# Fitting a minibinder to a ribonuclease P protein

The ribonuclease P protein component from Bacillota presents a mixed chemical problem. At this site, aliphatic and aromatic side chains lie among polar groups and lysines, so a binder must cover nonpolar surface while accommodating the charges beside it.

Target sequence: MKKIEIIKSSREYTEIINNSKSKKSKYFSIYYRKNNDSNRYGITVPKKTGTAVTRNKIKRRIKNIIDNNKKVVHNGYDYVIIIKKGILDLTYKEIENELLKLMSIGDKFETK

Starting binder, 63 residues: DEEEEFFALMSKYARRVRRLRQQGRETLANEAAERYFMELVQEFASDGLLERMREGYRRYFLQ

Predicted structure:
Amino acid sequence: MKKIEIIKSSREYTEIINNSKSKKSKYFSIYYRKNNDSNRYGITVPKKTGTAVTRNKIKRRIKNIIDNNKKVVHNGYDYVIIIKKGILDLTYKEIENELLKLMSIGDKFETK
Amino acid sequence: DEEEEFFALMSKYARRVRRLRQQGRETLANEAAERYFMELVQEFASDGLLERMREGYRRYFLQ
Repeated sequence: MKKIEIIKSSREYTEIINNSKSKKSKYFSIYYRKNNDSNRYGITVPKKTGTAVTRNKIKRRIKNIIDNNKKVVHNGYDYVIIIKKGILDLTYKEIENELLKLMSIGDKFETK
Repeated sequence: DEEEEFFALMSKYARRVRRLRQQGRETLANEAAERYFMELVQEFASDGLLERMREGYRRYFLQ
């Protein structure tokens, strides 16, 4: 995932979470906003999910899944992806399946 | 309980932002508001509390 694709500032995260539509599942809350440009991504793993090492591993897995599936992810959006504790029970492939259910162009953006 | 813990922390942060605004320090207040909101997300990111965070941010952090 390239640096220009990463949302980092608290300002941008706060703006997106507060001014966007969302899709939600047991494992993710995803806030999405049309940007008329290339996709950008912010990934937040709450502290209660685990240690810093565990949270960084989860974040890296999510980035990898997105990088490997860019062709099927909805284009032209800013995304803020909030990870839920249930993620700890999933394998990498299960995480991939669950994330793509929410972000894939094969599925419409729906409220869950 | 987590909901009580959440509201206590959100109230504390809202008071800090308000104090900065009352001192005329609007840039610092806006920056603090944004940072405090993300700290709440980092601590309490359940779906129910996320909606409470959004509502509280609009009511108490932005004035």

The binder began with its second and third helices and their connecting loop against the target, plus a salt bridge from its first helix. All structures were computed, and every effect on binding was a call made from those models, not a measurement. Each mutant was built on the best design so far, called the template, and compared with it. Mutations always refer to the binder.

## 1. Arg35Asp + Met38Ser

Predicted binding was sharply reduced, and the template stayed. In helix 2, Arg35 had only grazed target Ser10, whereas Asp35 hydrogen-bonded to it. Met38 had packed against target Ser10, Tyr13 and Ile17, but Ser38 made only glancing contacts. A polar group beside that largely nonpolar patch may have been costly, though the two mutations could not be judged separately.

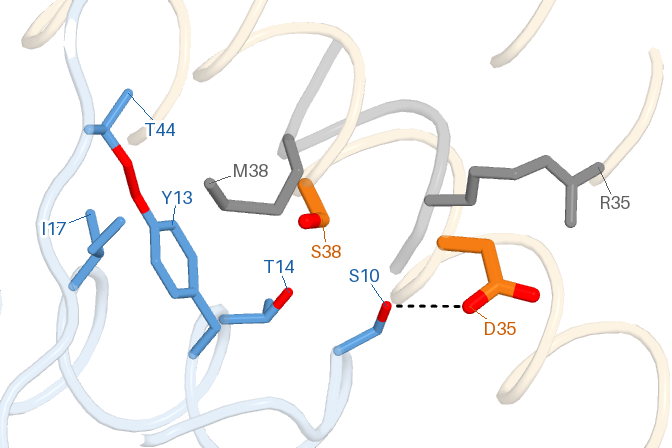
Arg35Asp + Met38Ser near target Ser10, Tyr13 and Ile17, with old side chains in gray, new ones in orange and target residues in blue. Throughout, dashed lines are the polar contacts of just the one model drawn; some don't hold up in repeat predictions, and the text doesn't count them.

## 2. Arg35Asn + Arg54Phe

Predicted affinity fell steeply, and no reliable binding pose emerged. Arg54, in helix 3, had lain against target Ile17 and Tyr31 and hydrogen-bonded to the Ile17 backbone. A rigid phenyl ring can neither donate that bond nor bend like arginine. This seemed a likelier cause than the change at peripheral position 35, but neither was isolated.

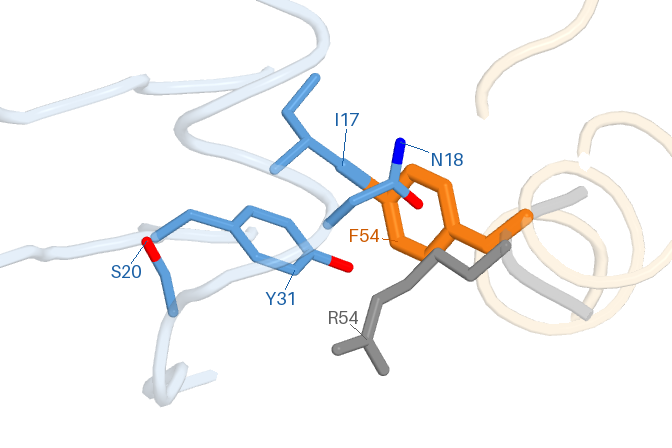
Arg54Phe with target Ile17, Asn18 and Tyr31.

## 3. Leu50Ala + Arg58Pro

This pair greatly reduced predicted binding and left the pose uncertain. Both positions lay in helix 3, where Leu50 had covered target Ile82 and Arg58 had just brushed target Asn18. Alanine offers less hydrophobic surface and proline tends to disrupt helices, so either could have been responsible.

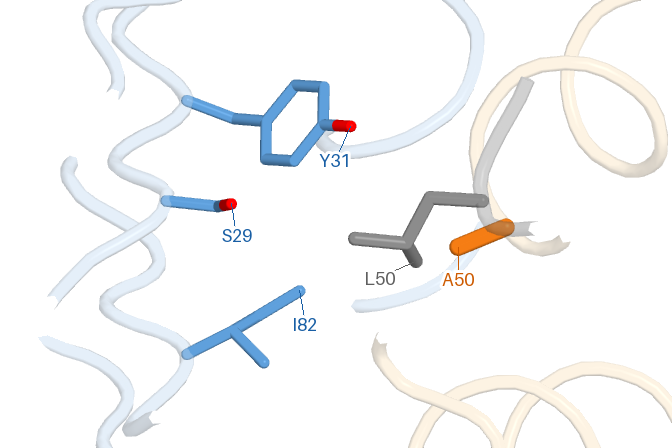
Leu50Ala laid onto the template's pose, beside target Ser29, Tyr31 and Ile82.

## 4. Met38Asp

This mutation alone caused a large decrease in predicted affinity, with no dependable placement of the binder. In the template's pose, a carboxylate would have replaced methionine beside target Tyr13 and Ile17. Stripping water from a charge without supplying a partner is expensive, which probably explained the loss.

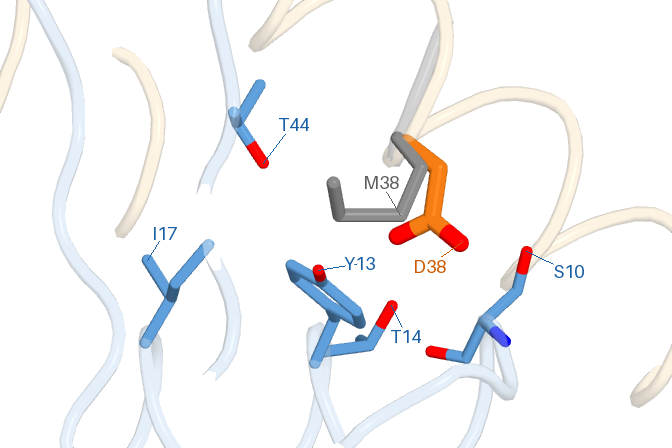
Met38Asp laid onto the template's pose, near target Ser10, Tyr13 and Ile17.

## 5. Asp47Asn

Predicted binding was essentially unchanged, so the template was kept. Asp47, in the loop, had packed on target Lys24, hydrogen-bonded to target Ser29 and formed a salt bridge with target Lys84. Asparagine kept all three partners, with a hydrogen bond replacing the salt bridge. A neutral polar group apparently served about as well as a charge.

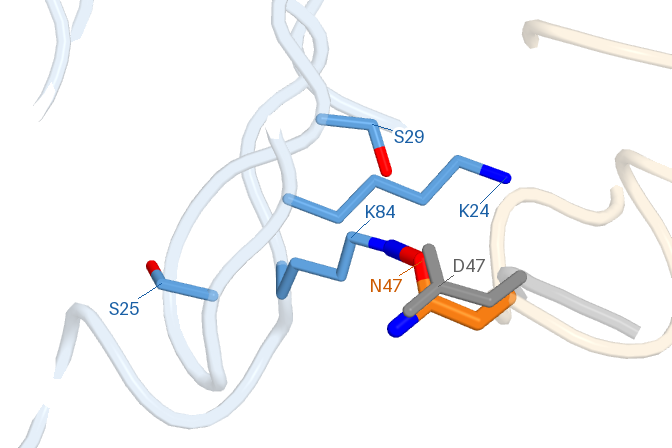
Asp47Asn among target Lys24, Ser29 and Lys84.

## 6. Gln42Tyr + Tyr57Thr

The mutant showed a large drop in predicted affinity and could not be placed with confidence. Gln42, late in helix 2, had packed on target Thr44 and made a backbone-to-backbone hydrogen bond with target Lys47. Tyr57, in helix 3, had covered target Thr14 and Asn18. Crowding at the first position or lost coverage at the second were both plausible causes.

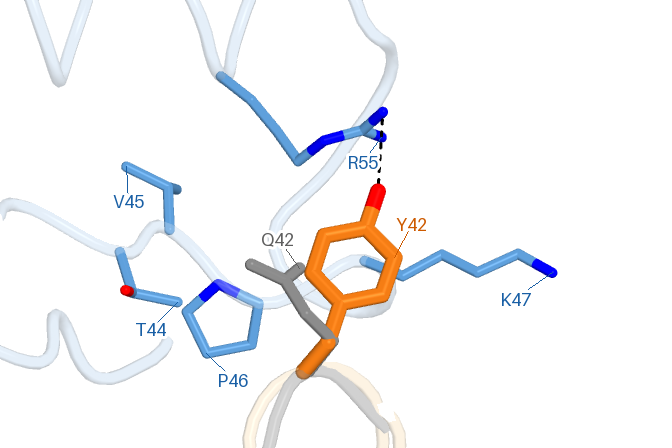
Gln42Tyr with target Thr44, Val45, Pro46 and Lys47.

## 7. Arg35Gln + Phe37Thr

Predicted binding was much reduced, and the model gave no trustworthy pose. From helix 2, Phe37 had spread across Thr14, Ile17 and Asn18 on a target helix. Small, branched threonine could hardly cover the same surface. That made it the stronger suspect, although a contribution from Gln35 remained possible.

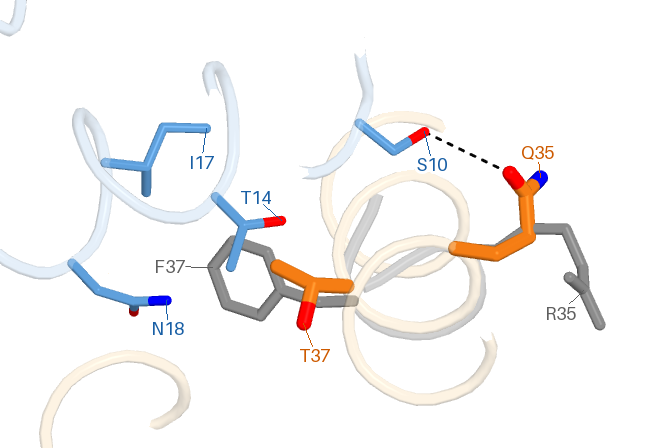
Arg35Gln + Phe37Thr facing target Ser10, Thr14, Ile17 and Asn18.

## 8. Glu34Arg + Phe37Leu

Here predicted affinity decreased severely, leaving the binder's position unresolved. Glu34, in helix 2, had packed against target Ser10 and Arg11, with its backbone hydrogen-bonded to target Thr14. Arginine would have brought a like charge near Arg11, while leucine kept position 37 hydrophobic but gave up the flat ring. Either change might have mattered.

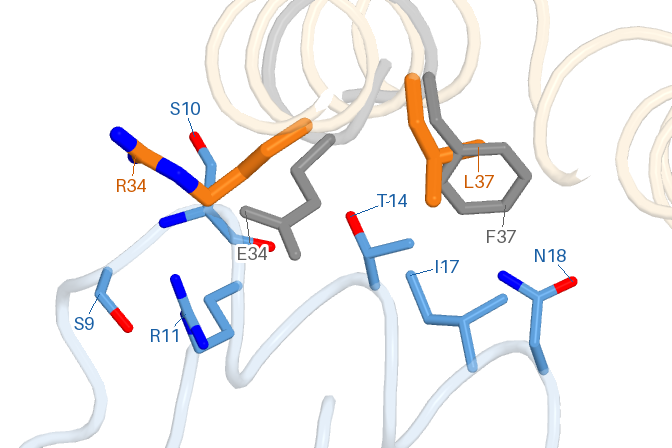
Glu34Arg + Phe37Leu laid onto the template's pose, near target Ser10, Arg11, Thr14 and Ile17.

## 9. Phe37Ala + Gln42Asp

These mutations reduced predicted binding heavily, and no convincing complex formed in the model. Alanine removed the ring that had covered target Thr14, Ile17 and Asn18. Aspartate put a short, charged side chain with poor helix propensity where glutamine had met target Thr44. Their shares of the loss were unknown.

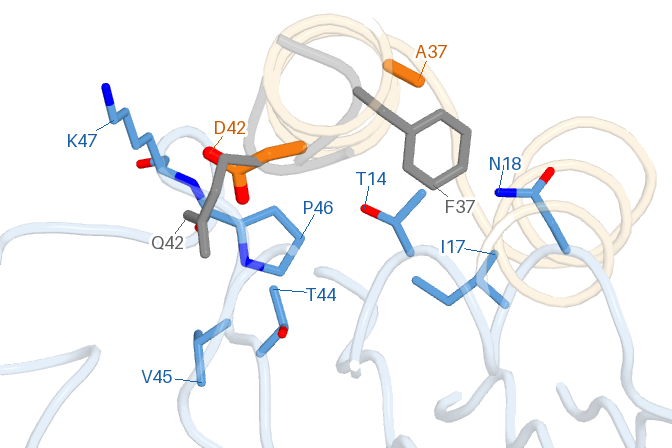
Phe37Ala + Gln42Asp laid onto the template's pose, with target Thr14, Ile17, Thr44 and Lys47.

## 10. Arg54His

Predicted affinity decreased sharply. Yet histidine kept arginine's hydrogen bond to the target Ile17 backbone and its packing on target Ile17 and Tyr31. Elsewhere, Glu34 lost touch with target Ser10, and Met38 with target Ile17. A short, mostly neutral ring may have seated the binder differently, but the local contacts did not explain so large a loss.

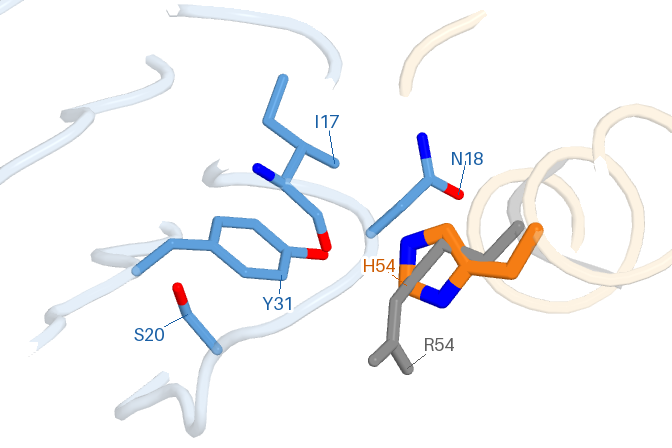
Arg54His with target Ile17, Asn18 and Tyr31.

## 11. Glu34Ala

Predicted affinity increased, and this mutant became the template. Ala34 retained the packing on target Ser10 and Arg11 and the backbone hydrogen bond to target Thr14, and now packed on Thr14 too. Asp47 lost its contact with target Lys24. Glutamate had made no salt bridge, so a small, helix-favoring residue probably fitted closely without the cost of desolvating a charge.

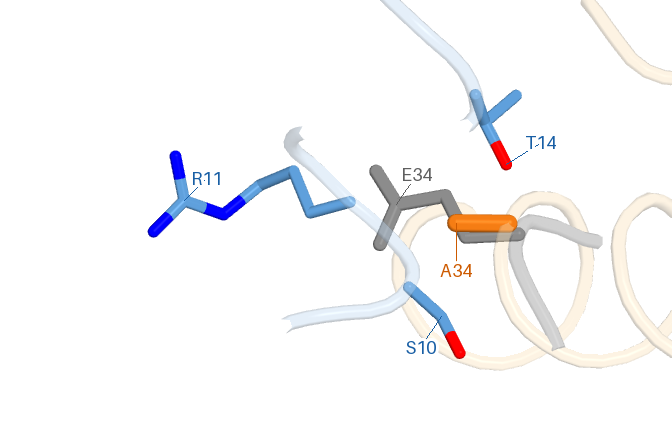
Glu34Ala against target Ser10, Arg11 and Thr14.

## 12. Met38Ala

Predicted binding stayed about level, and the mutation was not adopted. Ala38 kept only target Tyr13 among methionine's partners, but the binder's Val41 now packed on target Tyr13 and Ile17, perhaps compensating. The salt bridge to target Lys48 passed from Glu2 to Glu5. Position 38 thus seemed to need nonpolar character more than bulk.

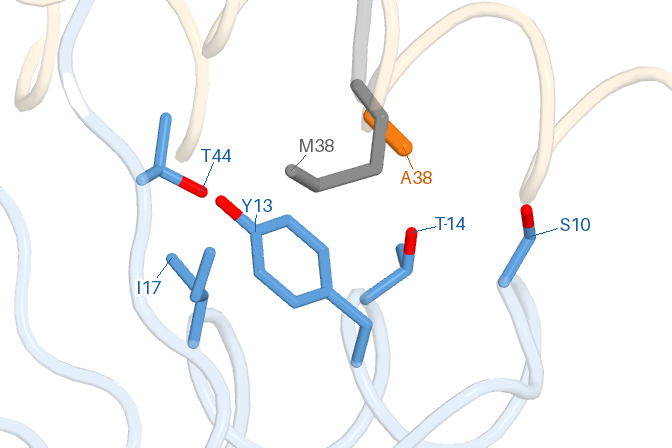
Met38Ala near target Ser10, Tyr13 and Ile17.

## 13. Gln42Met + Arg54Lys

Predicted binding was improved, and both mutations joined Ala34 in the template. Met42 preserved the backbone hydrogen bond with target Lys47 and added packing on target Val45. Lys54 lay against target Ile17 and Asn18, without arginine's backbone bond or Tyr31 contact, while Asp47 lost its bond to target Ser29. Flexible aliphatic chains may have suited both spots, but neither mutation could be credited alone.

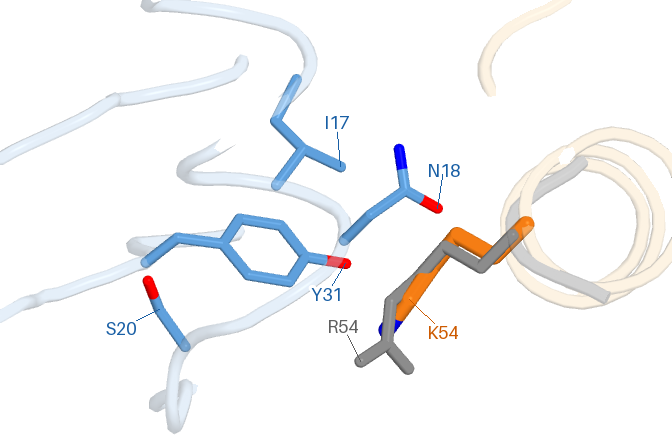
Arg54Lys with target Ile17, Asn18 and Tyr31.

## 14. Glu51Trp + Lys54Tyr

A large loss of predicted affinity followed, with no reliable pose. In helix 3, tryptophan removed the charge that had paired Glu51 with target Lys24, and tyrosine replaced the flexible chain lying on target Ile17 and Asn18. The result matched the earlier rings at position 54, though Trp51 could also have contributed.

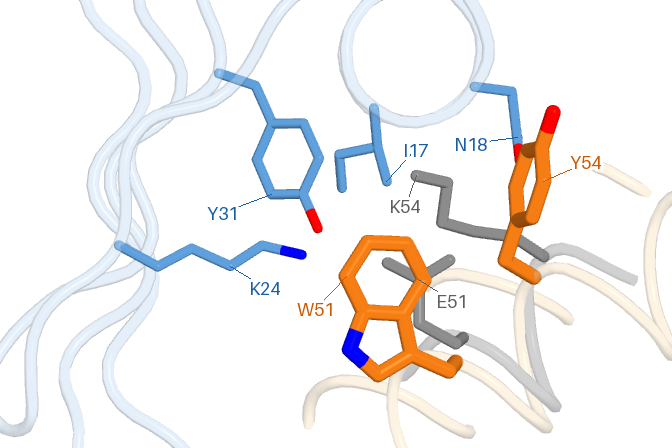
Glu51Trp + Lys54Tyr near target Ile17, Asn18, Lys24 and Tyr31.

## 15. Phe37Tyr

Adding this hydroxyl greatly reduced predicted binding. Tyr37 still packed on target Thr14, Ile17 and Asn18, and Met42 gained contact with target Thr44, so the contacts offered no explanation. The hydroxyl may have been crowded or left without a hydrogen-bond partner.

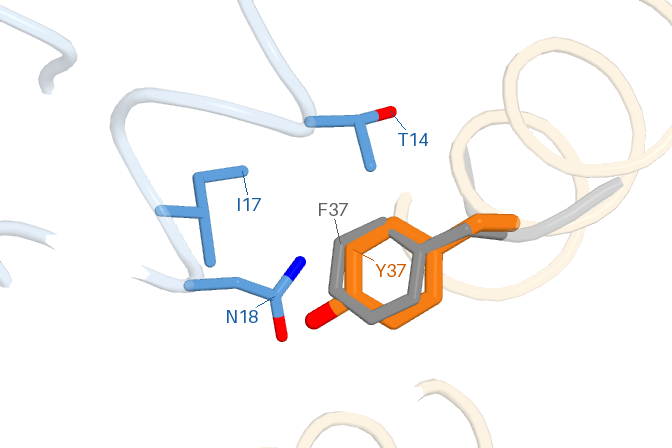
Phe37Tyr over target Thr14, Ile17 and Asn18.

## 16. Met38Ala + Glu43Thr

Predicted affinity rose, and the template took on both mutations. At the end of helix 2, Glu43's salt bridge with target Lys47 gave way to hydrogen bonds between the Thr43 backbone and those of target Lys47 and Lys48. Ala38 and Val41 packed on target Tyr13, Glu5 took over target Lys48, and Glu2 paired with target Lys85. Ala34 lost contact with target Ser10, and Met42 with target Val45. Met38Ala had been neutral on an earlier template, which pointed toward threonine without isolating it.

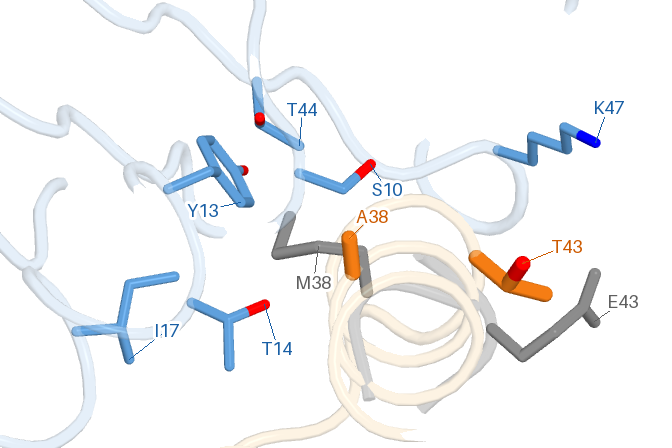
Met38Ala + Glu43Thr with target Tyr13, Ile17, Thr44 and Lys47.

## 17. Lys54Glu

Reversing this charge reduced predicted binding, so lysine stayed. Lys54 had packed on target Ile17, Asn18 and Tyr31, despite the like charge of nearby target Lys24. Glu54 formed a salt bridge with Lys24 and both packed on and hydrogen-bonded to Tyr31, but left Ile17 and Asn18. Covering the target helix apparently counted for more than pairing charges.

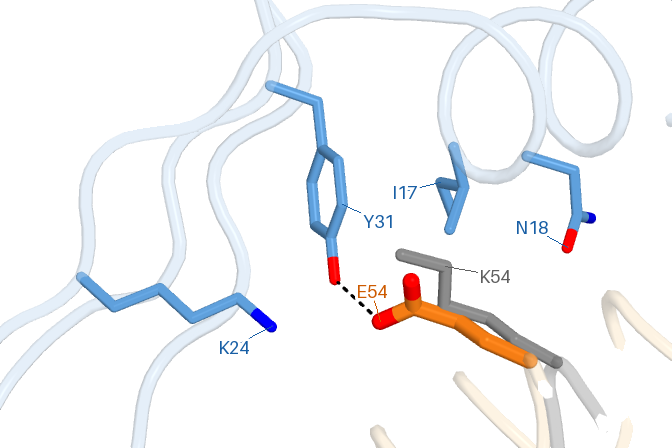
Lys54Glu among target Ile17, Asn18, Lys24 and Tyr31.

## 18. Leu50Asp

Predicted affinity decreased, and leucine was retained. Asp50 exchanged packing on target Tyr31 and Ile82 for a salt bridge with target Lys24 and a hydrogen bond to target Ser29. Asp47 also paired with target Lys84, but Ala38 and Met42 both lost target Tyr13. The new polar bonds probably could not repay the lost hydrophobic burial.

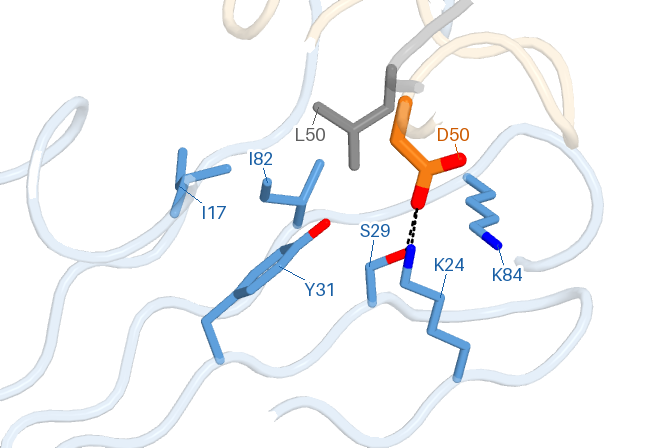
Leu50Asp near target Lys24, Ser29, Tyr31 and Ile82.

## 19. Thr43Gln

Predicted binding was reduced, leaving the template in place. Gln43 only skimmed target Lys47 and Lys48, and the backbone hydrogen bonds disappeared. Glu2 lost target Lys85, Met42 lost target Tyr13 and Ala45 lost target Lys48, although Asp47 gained a salt bridge with target Lys84. Threonine may have shaped the end of the helix so that the backbones could meet.

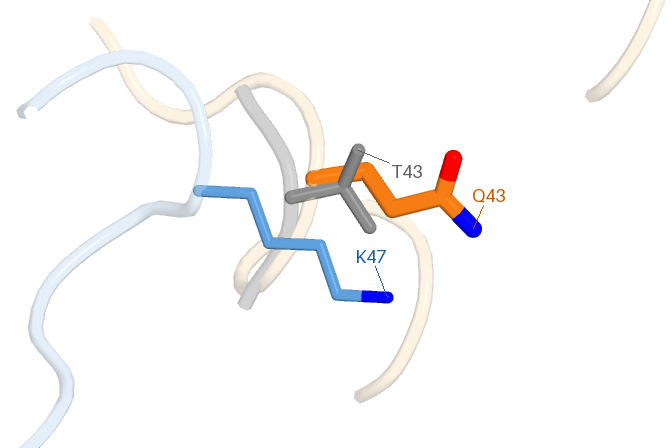
Thr43Gln beside target Lys47.

## The resulting design

The best design was mutant 16, carrying Glu34Ala + Met38Ala + Gln42Met + Glu43Thr + Arg54Lys. Its predicted affinity was far above that of the starting binder, and its interface was modelled with confidence.

Final sequence: DEEEEFFALMSKYARRVRRLRQQGRETLANEAAARYFAELVMTFASDGLLERMKEGYRRYFLQ

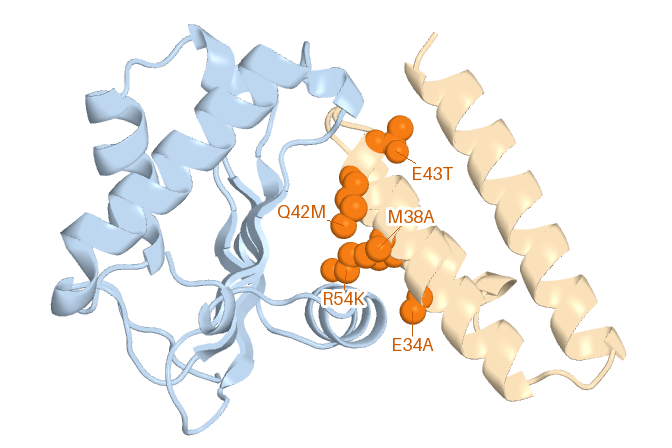
The final complex, with the target in pale blue, the binder in pale orange and side chains that differ from the start as orange spheres.

## What this target wanted from a binder

The predictions favored close, largely nonpolar coverage of the target helix bearing Tyr13, Thr14, Ile17 and Asn18. On the binder, that meant phenylalanine at 37, with even tyrosine disfavored, and alanine at 34. Position 38 accepted alanine or methionine but not aspartate. Val41 and Tyr57 completed the patch, though neither was tested alone.

Against the target's strands, the models preferred hydrophobic Leu50 over Tyr31 and Ile82, with a long, flexible, basic residue at binder position 54. At the end of helix 2, they favored Met42 and Thr43, whose backbones bonded to target Lys47 and, for Thr43, Lys48.

Binder Glu2, Glu5 and Glu51 paired with the surrounding lysines, while the charge on Asp47 appeared dispensable. The predictions argued against rings at 54, glutamine at 43, and giving up packing at 50 or 54 to gain a salt bridge.